Nanobody replacements at the surface of a Vagococcus PqqD family protein

An arginine projects from a helix of our target, a PqqD family protein from Vagococcus, offering a charged tip for pairing and a long stem for packing. A histidine, a glutamate and two isoleucines lie close by, and the site extends to a strand and its adjoining loop.

The target sequence is: MTTDDAQFLERVYKLSDNLHYDVAANQVTVYKSQNHWLQKLFRKLHVNIPEETKVMLDEYGSFVFQQIDGKKTVKEIGALLAQEQEEAAVHLYERLIIYLHHLETEENWLILVANPARQEHRSH

The starting nanobody (VHH) is: QVQLVESGGGLVQPGGSLRLSCVASGFTLDFSEVNWFRQAPGKEREFVAGVMIPRNYIYYADSVKGRFTVSRDDAKNTVYLQMNSLKPEDTGVYYCKRSNLFVAQSLWGQGTQVTVSS

Backbone model:
């Protein structure tokens, strides 16, 4: 945990392959699936319920989300964000760590592509 | 109901202390940024201090650093602002704000009055 915090800025993420989202006017909306067994039950009973829940990201979240490309480090994404929004520069990397960690571990929107702590096993 | 309720404000002499509470109801303060703001009459609302949960990154405006302390009690779902060495310039209505770090929503409390009079 603490070691991962020290290395977090060097991580590279990509978006999950199954993530359903759209981008309109630089705002990201992510569509989360409802509980599939409840959906199937209600559909058999001819009850119409939404299959997906919308999550609209704010300006900060939308910008960061759009920079996640499987190539940029968290640190590089932070540098881009600081250029775009002066207010975002306040406690920038703390905010990024919490945001991206949450998206990876609780939402499963991200896949870790590179982790420098694991690179020590590469050939000389 | 989903809400934040501030309490602990009051009238105090310069150099005095107060502790404000921000209690969350109807949701848990997980993966949140909780910030304290204040607004004096006729002035813009200004940032005072904040904490990012769960990693406990805490930060302060320069005007209060060294005098104010943010803490939290997860069992009570509460964030505190301990205000020491209060000055007349600290007078205003104090608000807490909860932001979810990845959605276009935030929640404000209704505020608690702090008055520091000489």
């Amino acid at each position: 945990m603490t070691t991962d915090d020290a290395q977090f800025l060097e991580r590279v993420y990509k978006l999950s392959d199954n993530l359903h989202y759209d981008v309109a006017a630089n705002q990201v909306t992510v569509y989360k699936s409802q509980n599939h067994w409840l959906q199937k039950l209600f559909r058999k009973l001819h009850v119409n319920i939404p299959e997906e829940t919308k999550v609209m990201l704010d300006e900060y979240g939308s910008f960061v989300f759009q920079q996640i490309d499987g190539k940029k480090t968290v640190k590089e994404i932070g540098a881009l964000l600081a250029q775009e929004q002066e207010e975002a520069a306040v406690h920038l990397y703390e905010r990024l760590i919490i945001y991206l960690h949450h998206l990876e571990t609780e939402e499963n929107w991200l896949i870790l592509v590179a982790n420098p702590a694991r690179q020590e096993h590469r050939s000389h | 109901q989903v809400q934040l309720v501030e309490s602990g404000g009051g009238l105090v002499q310069p150099g005095g202390s107060l502790r404000l509470s921000c209690v969350a109801s109807g949701f848990t303060l997980d993966f949140s940024e909780v910030n304290w703001f204040r607004q004096a009459p006729g002035k813009e609302r200004e940032f005072v201090a904040g904490v990012m949960i769960p990693r406990n990154y805490i930060y302060y405006a320069d005007s209060v650093k060294g005098r104010f302390t943010v803490s939290r009690d997860d069992a009570k779902n509460t964030v505190y602002l301990q205000m020491n060495s209060l000055k007349p310039e600290d007078t205003g209505v104090y608000y807490c704000k909860r932001s979810n770090l990845f959605v276009a929503q935030s929640l404000w409390g209704q505020g608690t009055q702090v008055t520091v009079s000489s």

None of these binders has been made or assayed, so all structures and binding effects are predictions. Numbering runs sequentially along each chain and follows no antibody scheme.

At the start, the binder's CDR1 pairs Glu33 with that arginine, Arg95, and rests Phe31 against target His102. In CDR2, Met52, Arg55, Tyr57 and Tyr59 cover the target helix from His91 to Ile98, with Arg55 also forming a salt bridge to target Asp5. CDR3 brings Leu101 and Phe102 to the helix, while Ala104 makes a backbone hydrogen bond with target Met56. Each candidate is compared with the parent sequence, the best design up to that point.

For Met52Leu, in CDR2, predicted binding is flat. Methionine lies against target His91, Glu94, Arg95 and Ile98, and the shorter leucine keeps Arg95 and Ile98, which may be the contacts that matter. The parent sequence retains methionine.

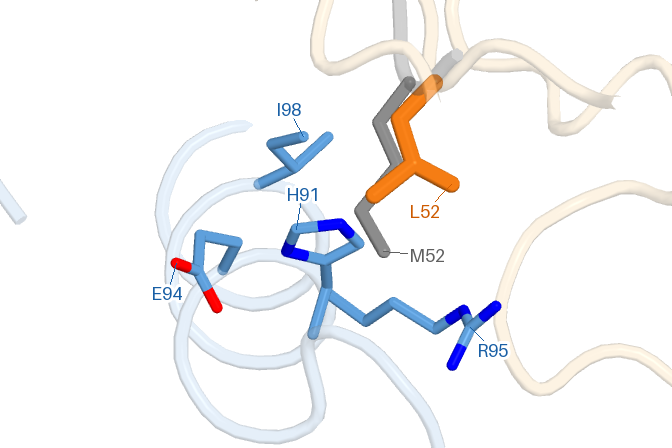
Met52Leu, with the old side chain gray, the new one orange, and target His91, Glu94, Arg95 and Ile98 blue. Throughout, dashed lines are the polar contacts of just the one model drawn; the text follows the consensus of the predictions, so the two can differ.

With Val103Tyr, in CDR3, modelled binding improves greatly. Valine only grazes the target from Val55 to Asp58. Tyrosine reaches target Val55 and Leu57 on the strand and Tyr99, His102 and Leu103 on the helix, and hydrogen bonds to Glu107. The ring seems to fill a space between strand and helix, with a polar partner for its hydroxyl. This becomes the parent sequence.

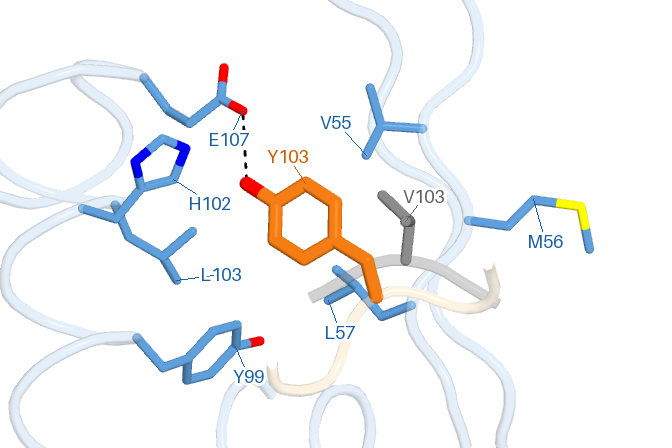
Val103Tyr among target Val55, Leu57, Tyr99, His102, Leu103 and Glu107.

Set against the parent sequence, Glu33Tyr/Arg55Tyr/Tyr57Arg is predicted to be far worse. It removes the side chains that form salt bridges to target Arg95 and Asp5, along with the ring lying against Asp5, Glu94 and Ile98. Lost charge pairing is a plausible cause, but the candidate cannot be placed reliably, and no single replacement can be blamed.

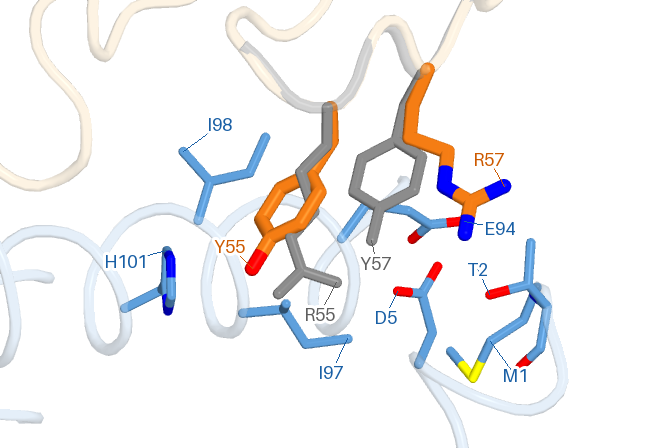
Arg55Tyr and Tyr57Arg laid onto the earlier pose, near target Asp5, Glu94, Ile97 and Ile98.

With Tyr57Asn, the binder likely ranks far below the parent sequence. Tyrosine hydrogen bonds to target Asp5 and covers Glu94 and Ile98, whereas asparagine offers only a hydrogen bond to Glu94. The pose shifts and binder Phe102 loses its backbone bond to target Asp58, so the cost may extend well beyond CDR2.

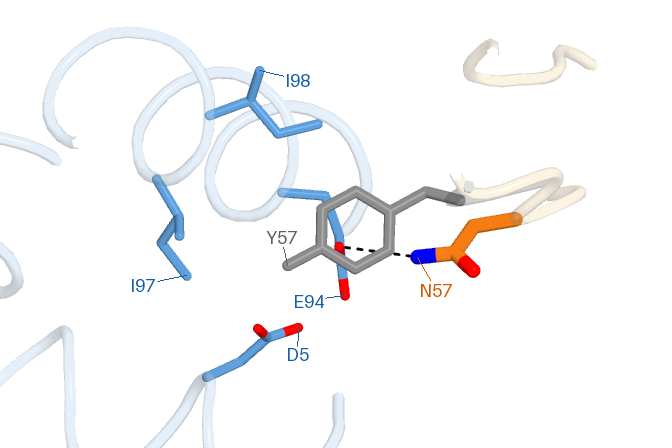
Tyr57Asn beside target Asp5, Glu94, Ile97 and Ile98.

The prediction for Phe102Gly is essentially unchanged binding. The ring's contacts with target Tyr60, Gly61, Arg95, Leu96 and Tyr99 disappear, but the backbone bond to Asp58 survives. Binder Leu101 picks up target Tyr60 and Tyr99, and binder Pro54 meets Ile98, perhaps compensating. The parent sequence stays as it is.

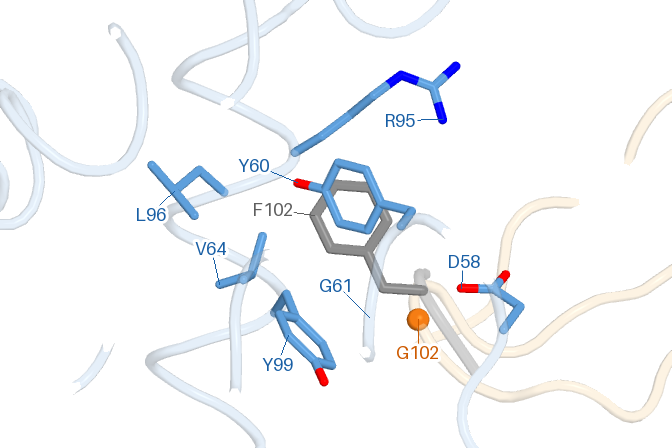
Phe102Gly with target Asp58, Tyr60, Gly61, Arg95, Leu96 and Tyr99.

With Ile53Leu, computed binding weakens sharply. The isoleucine hardly reaches target Ile98, and leucine finds no lasting contact. Yet the pose moves: binder Phe31 leaves target Ile98 and His102, and binder Met52 also leaves Ile98. I suspect the beta-branched isoleucine supports the shape of CDR2.

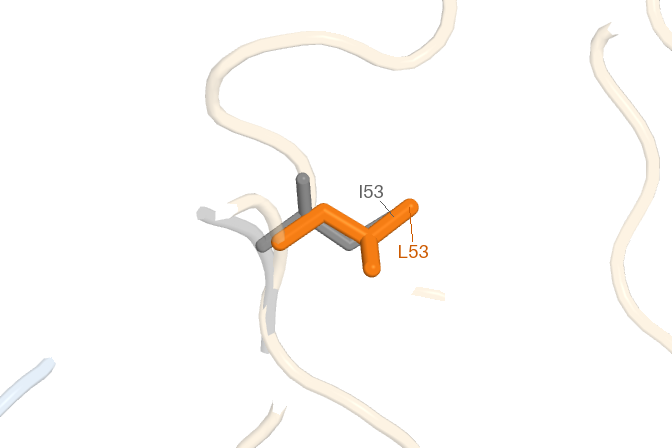
Ile53Leu, with the old binder laid onto the new pose and no target residue near enough to draw.

Met52Leu/Tyr57Ser/Phe102Gly is predicted to bind better than the parent sequence. Leucine sits against target Glu94, Arg95 and Ile98, serine trades the tyrosine's contacts for a hydrogen bond to Glu94, and glycine sheds the ring but keeps the backbone bond to Asp58. Binder Tyr103 gains a hydrogen bond to target His102 while leaving Tyr99 and Leu103. Met52Leu and Phe102Gly are each neutral in their earlier settings, and asparagine at position 57 fares badly despite also bonding to Glu94, so I can credit only the combination. All three replacements enter the parent sequence.

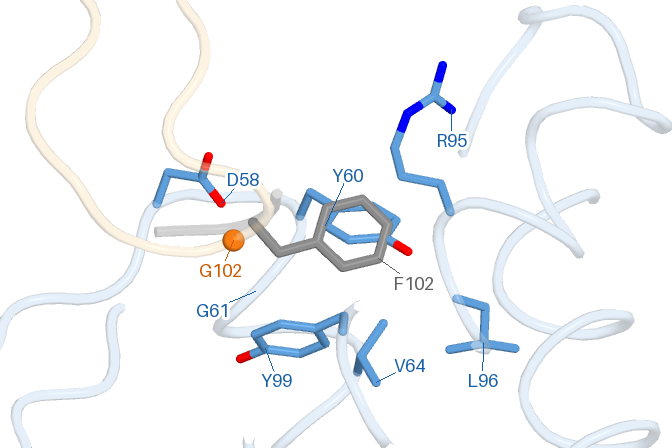
Phe102Gly within the triple replacement, with target Asp58, Tyr60, Arg95 and Tyr99.

With Tyr59Ser, the binder likely falls below the parent sequence. The tyrosine leans on target His91, which serine scarcely reaches. The simplest reading is that this end of the helix needs a side chain large enough to cover it.

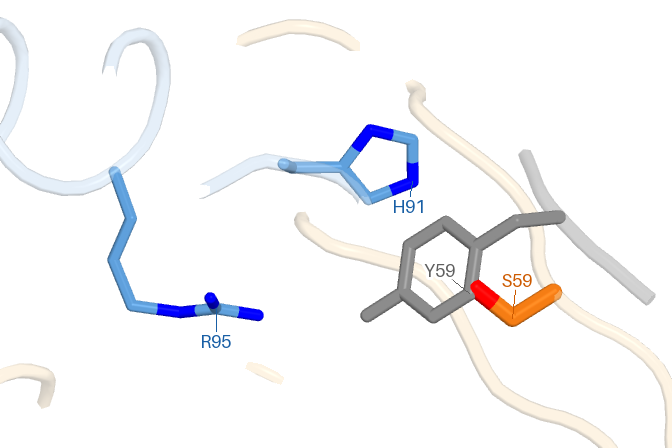
Tyr59Ser near target His91 and Arg95.

For Glu33Asp/Leu101Ile/Ala104Asp, predicted binding is down by a wide margin. Binder Asp33 preserves the salt bridge to target Arg95, and Ile101 keeps Arg95 while adding target Tyr60, Ile98 and Tyr99. Binder Asp104 retains the hold on target Met56 and adds Gln27, Leu57 and Asp58. Binder Leu52 and Arg55 do lose touch with target Glu94, but the contacts do not readily explain so large a drop.

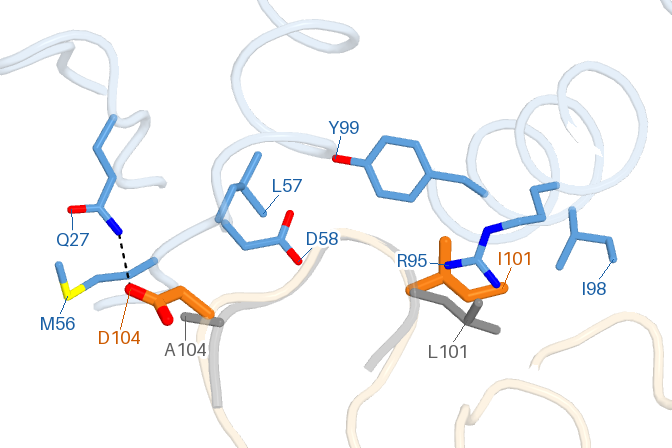
Ala104Asp and Leu101Ile with target Gln27, Met56, Asp58, Arg95, Ile98 and Tyr99.

With Pro54Phe, binding is expected to weaken greatly. Proline rests on target Ile98, while phenylalanine, for all its size, only brushes it. Proline restricts the backbone, and may hold this CDR2 turn in a shape that phenylalanine cannot maintain.

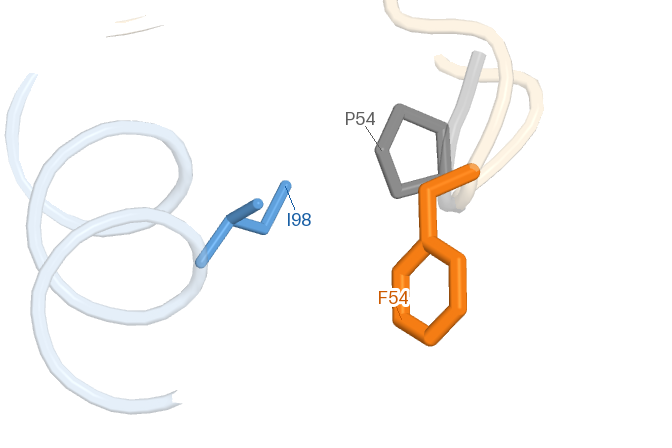
Pro54Phe beside target Ile98.

Ala104Asp alone is computed to be about equivalent to the parent sequence. Like alanine, aspartate touches target Met56 and bonds to its backbone. It adds a hydrogen bond to target Gln27 and contacts with Leu57 and Asp58, perhaps offset by placing one carboxylate near another. Alanine stays, and the earlier triple's loss now points toward Glu33Asp, Leu101Ile or an effect of combining the replacements.

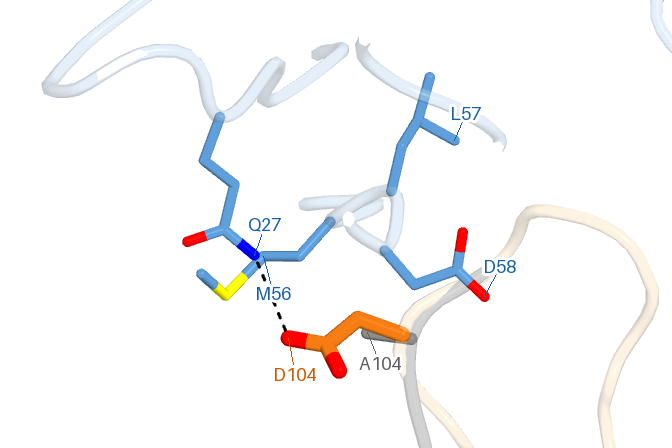
Ala104Asp with target Gln27, Met56, Leu57 and Asp58.

With Leu52Tyr/Ser57Gln/Ala104Phe, the binder likely ranks far beneath the parent sequence. All three side chains grow, at positions that had met the target helix around Glu94 and the strand at Met56. Crowding is a reasonable guess, but there is no trustworthy pose from which to read new contacts.

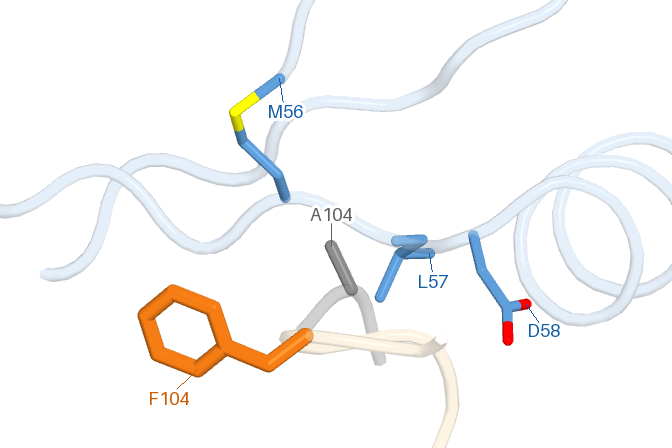
Ala104Phe laid onto the earlier pose, beside target Met56, Leu57 and Asp58.

For Gly102Ser, predicted binding is down. Glycine's backbone bond to target Asp58 is lost, and serine only skims target Leu57, Tyr99 and His102. Next door, binder Tyr103 loses its contact with Leu57 and its hydrogen bond to His102. Since phenylalanine makes the Asp58 bond in an earlier parent sequence, size alone is an unlikely cause; serine may favor a different loop conformation.

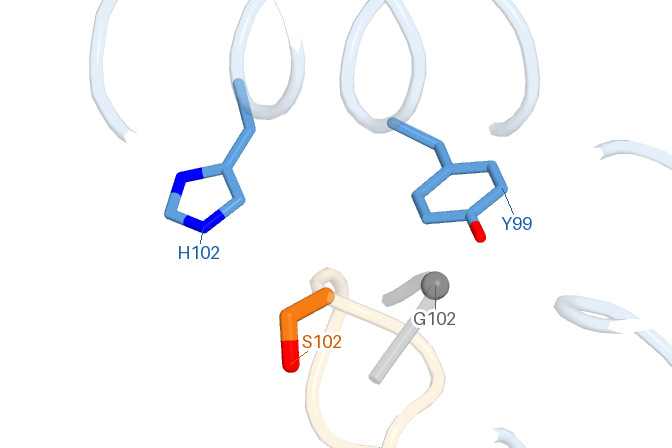
Gly102Ser near target Tyr99 and His102, with the old binder laid onto the new pose.

With Tyr103Lys, modelled binding weakens severely. Lysine still touches target Val55 and hydrogen bonds to His102, and it forms a salt bridge with Glu107. Missing is the ring's packing against target Leu57, His102 and Glu107, for which a charge pair apparently cannot substitute.

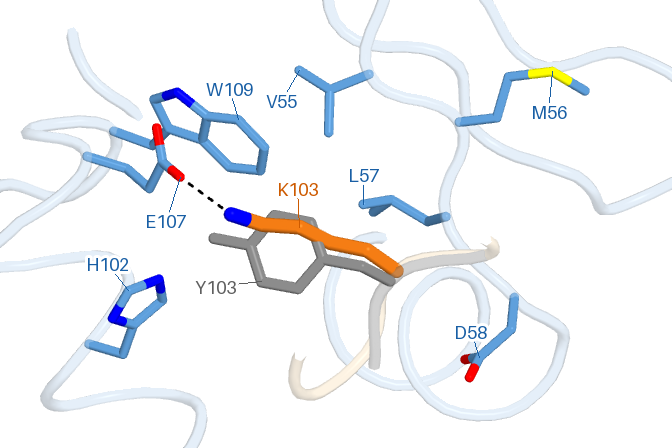
Tyr103Lys among target Val55, Leu57, His102, Glu107 and Trp109.

Compared with the parent sequence, Arg55Asn/Ser57Glu/Gly102Asn comes out far worse in the prediction. Binder position 55 loses its salt bridge to target Asp5, position 57 presents a negative charge to its former partner Glu94, and position 102 gives up the backbone bond to Asp58. The pose shifts, and a new salt bridge from binder Lys97 to target Glu87 does not rescue it. Any of the three replacements could contribute.

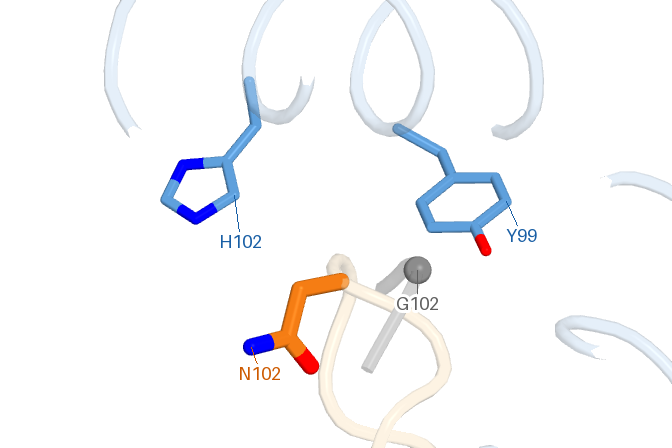
Gly102Asn near target Tyr99 and His102, with the old binder laid onto the new pose.

With Tyr103Arg, the binder is expected to rank far below the parent sequence. Arginine also pairs with target Glu107 and touches Val55, but it loses Leu57 and His102 and brings its positive charge near target Lys32. Taken with lysine, this suggests that the site values the ring over charge pairing.

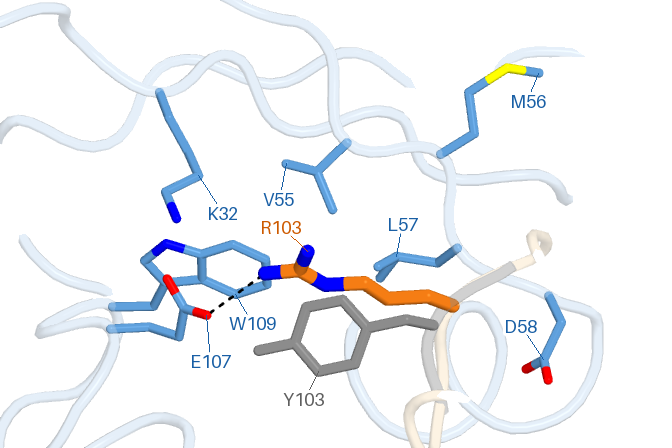
Tyr103Arg among target Lys32, Val55, Leu57, Glu107 and Trp109.

For Leu52Gly, computed binding is down steeply. Leucine's contacts with target Glu94, Arg95 and Ile98 vanish, and glycine makes no stable ones. Binder Pro54 also leaves Ile98 and binder Arg55 loses target Asp5, although binder Ile53 gains a hold on the helix. The side chain at position 52 probably helps seat the whole loop.

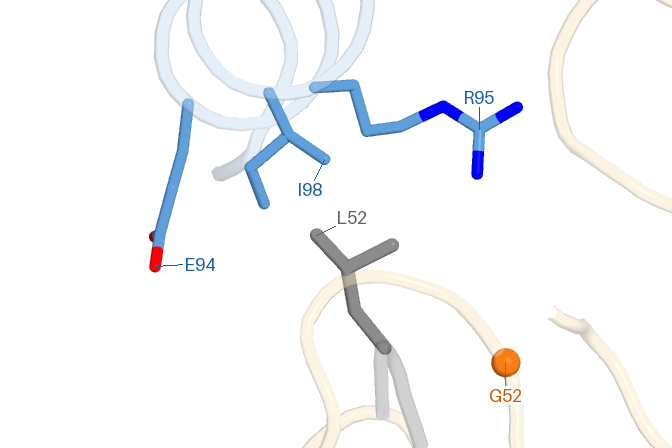
Leu52Gly facing target Glu94, Arg95 and Ile98.

With Leu52Ile, predicted binding weakens. Isoleucine keeps target Arg95 but misses Glu94 and Ile98, and gains elsewhere, including a hydrogen bond from binder Tyr59 to Arg95, do not make up for it. Branching next to the backbone seems to suit this spot less well than the shapes of leucine and methionine.

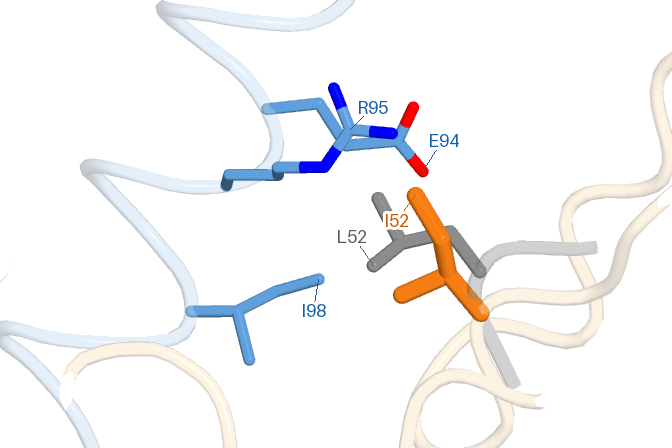
Leu52Ile facing target Glu94, Arg95 and Ile98.

The best design overall carries Met52Leu/Tyr57Ser/Phe102Gly/Val103Tyr. It is predicted to bind far better than the starting nanobody, and its interface is modelled with confidence.

Its sequence is: QVQLVESGGGLVQPGGSLRLSCVASGFTLDFSEVNWFRQAPGKEREFVAGVLIPRNSIYYADSVKGRFTVSRDDAKNTVYLQMNSLKPEDTGVYYCKRSNLGYAQSLWGQGTQVTVSS

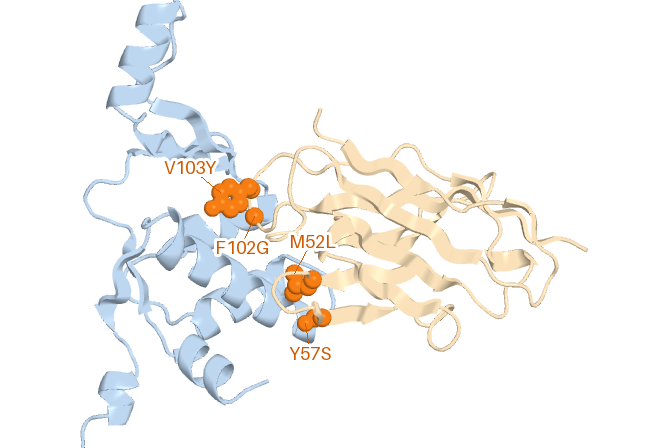
The whole final complex, with the target pale blue, the binder pale orange and the side chains that differ from the start as orange spheres.

Against this target, the predictions most clearly favor tyrosine at binder position 103, spanning strand and helix and hydrogen bonding to target His102 and Glu107. On either side, they favor keeping the backbone bonds to target Asp58 and Met56, with glycine at binder position 102 (or phenylalanine, in the earlier setting) and alanine or aspartate at 104.

Along the helix, they favor leucine or methionine at binder position 52 over target Arg95 and Ile98, an intact Ile53 and Pro54 beside it, and Tyr59 against target His91. Serine at binder position 57 is supported only in company with Leu52 and Gly102. The salt bridges from binder Glu33 to target Arg95 and from binder Arg55 to target Asp5 look worth keeping, though neither residue is replaced alone. The predictions disfavor a basic residue at binder position 103, serine at 102 or 59, glycine or isoleucine at 52, asparagine at 57, and probably an acid facing target Glu94.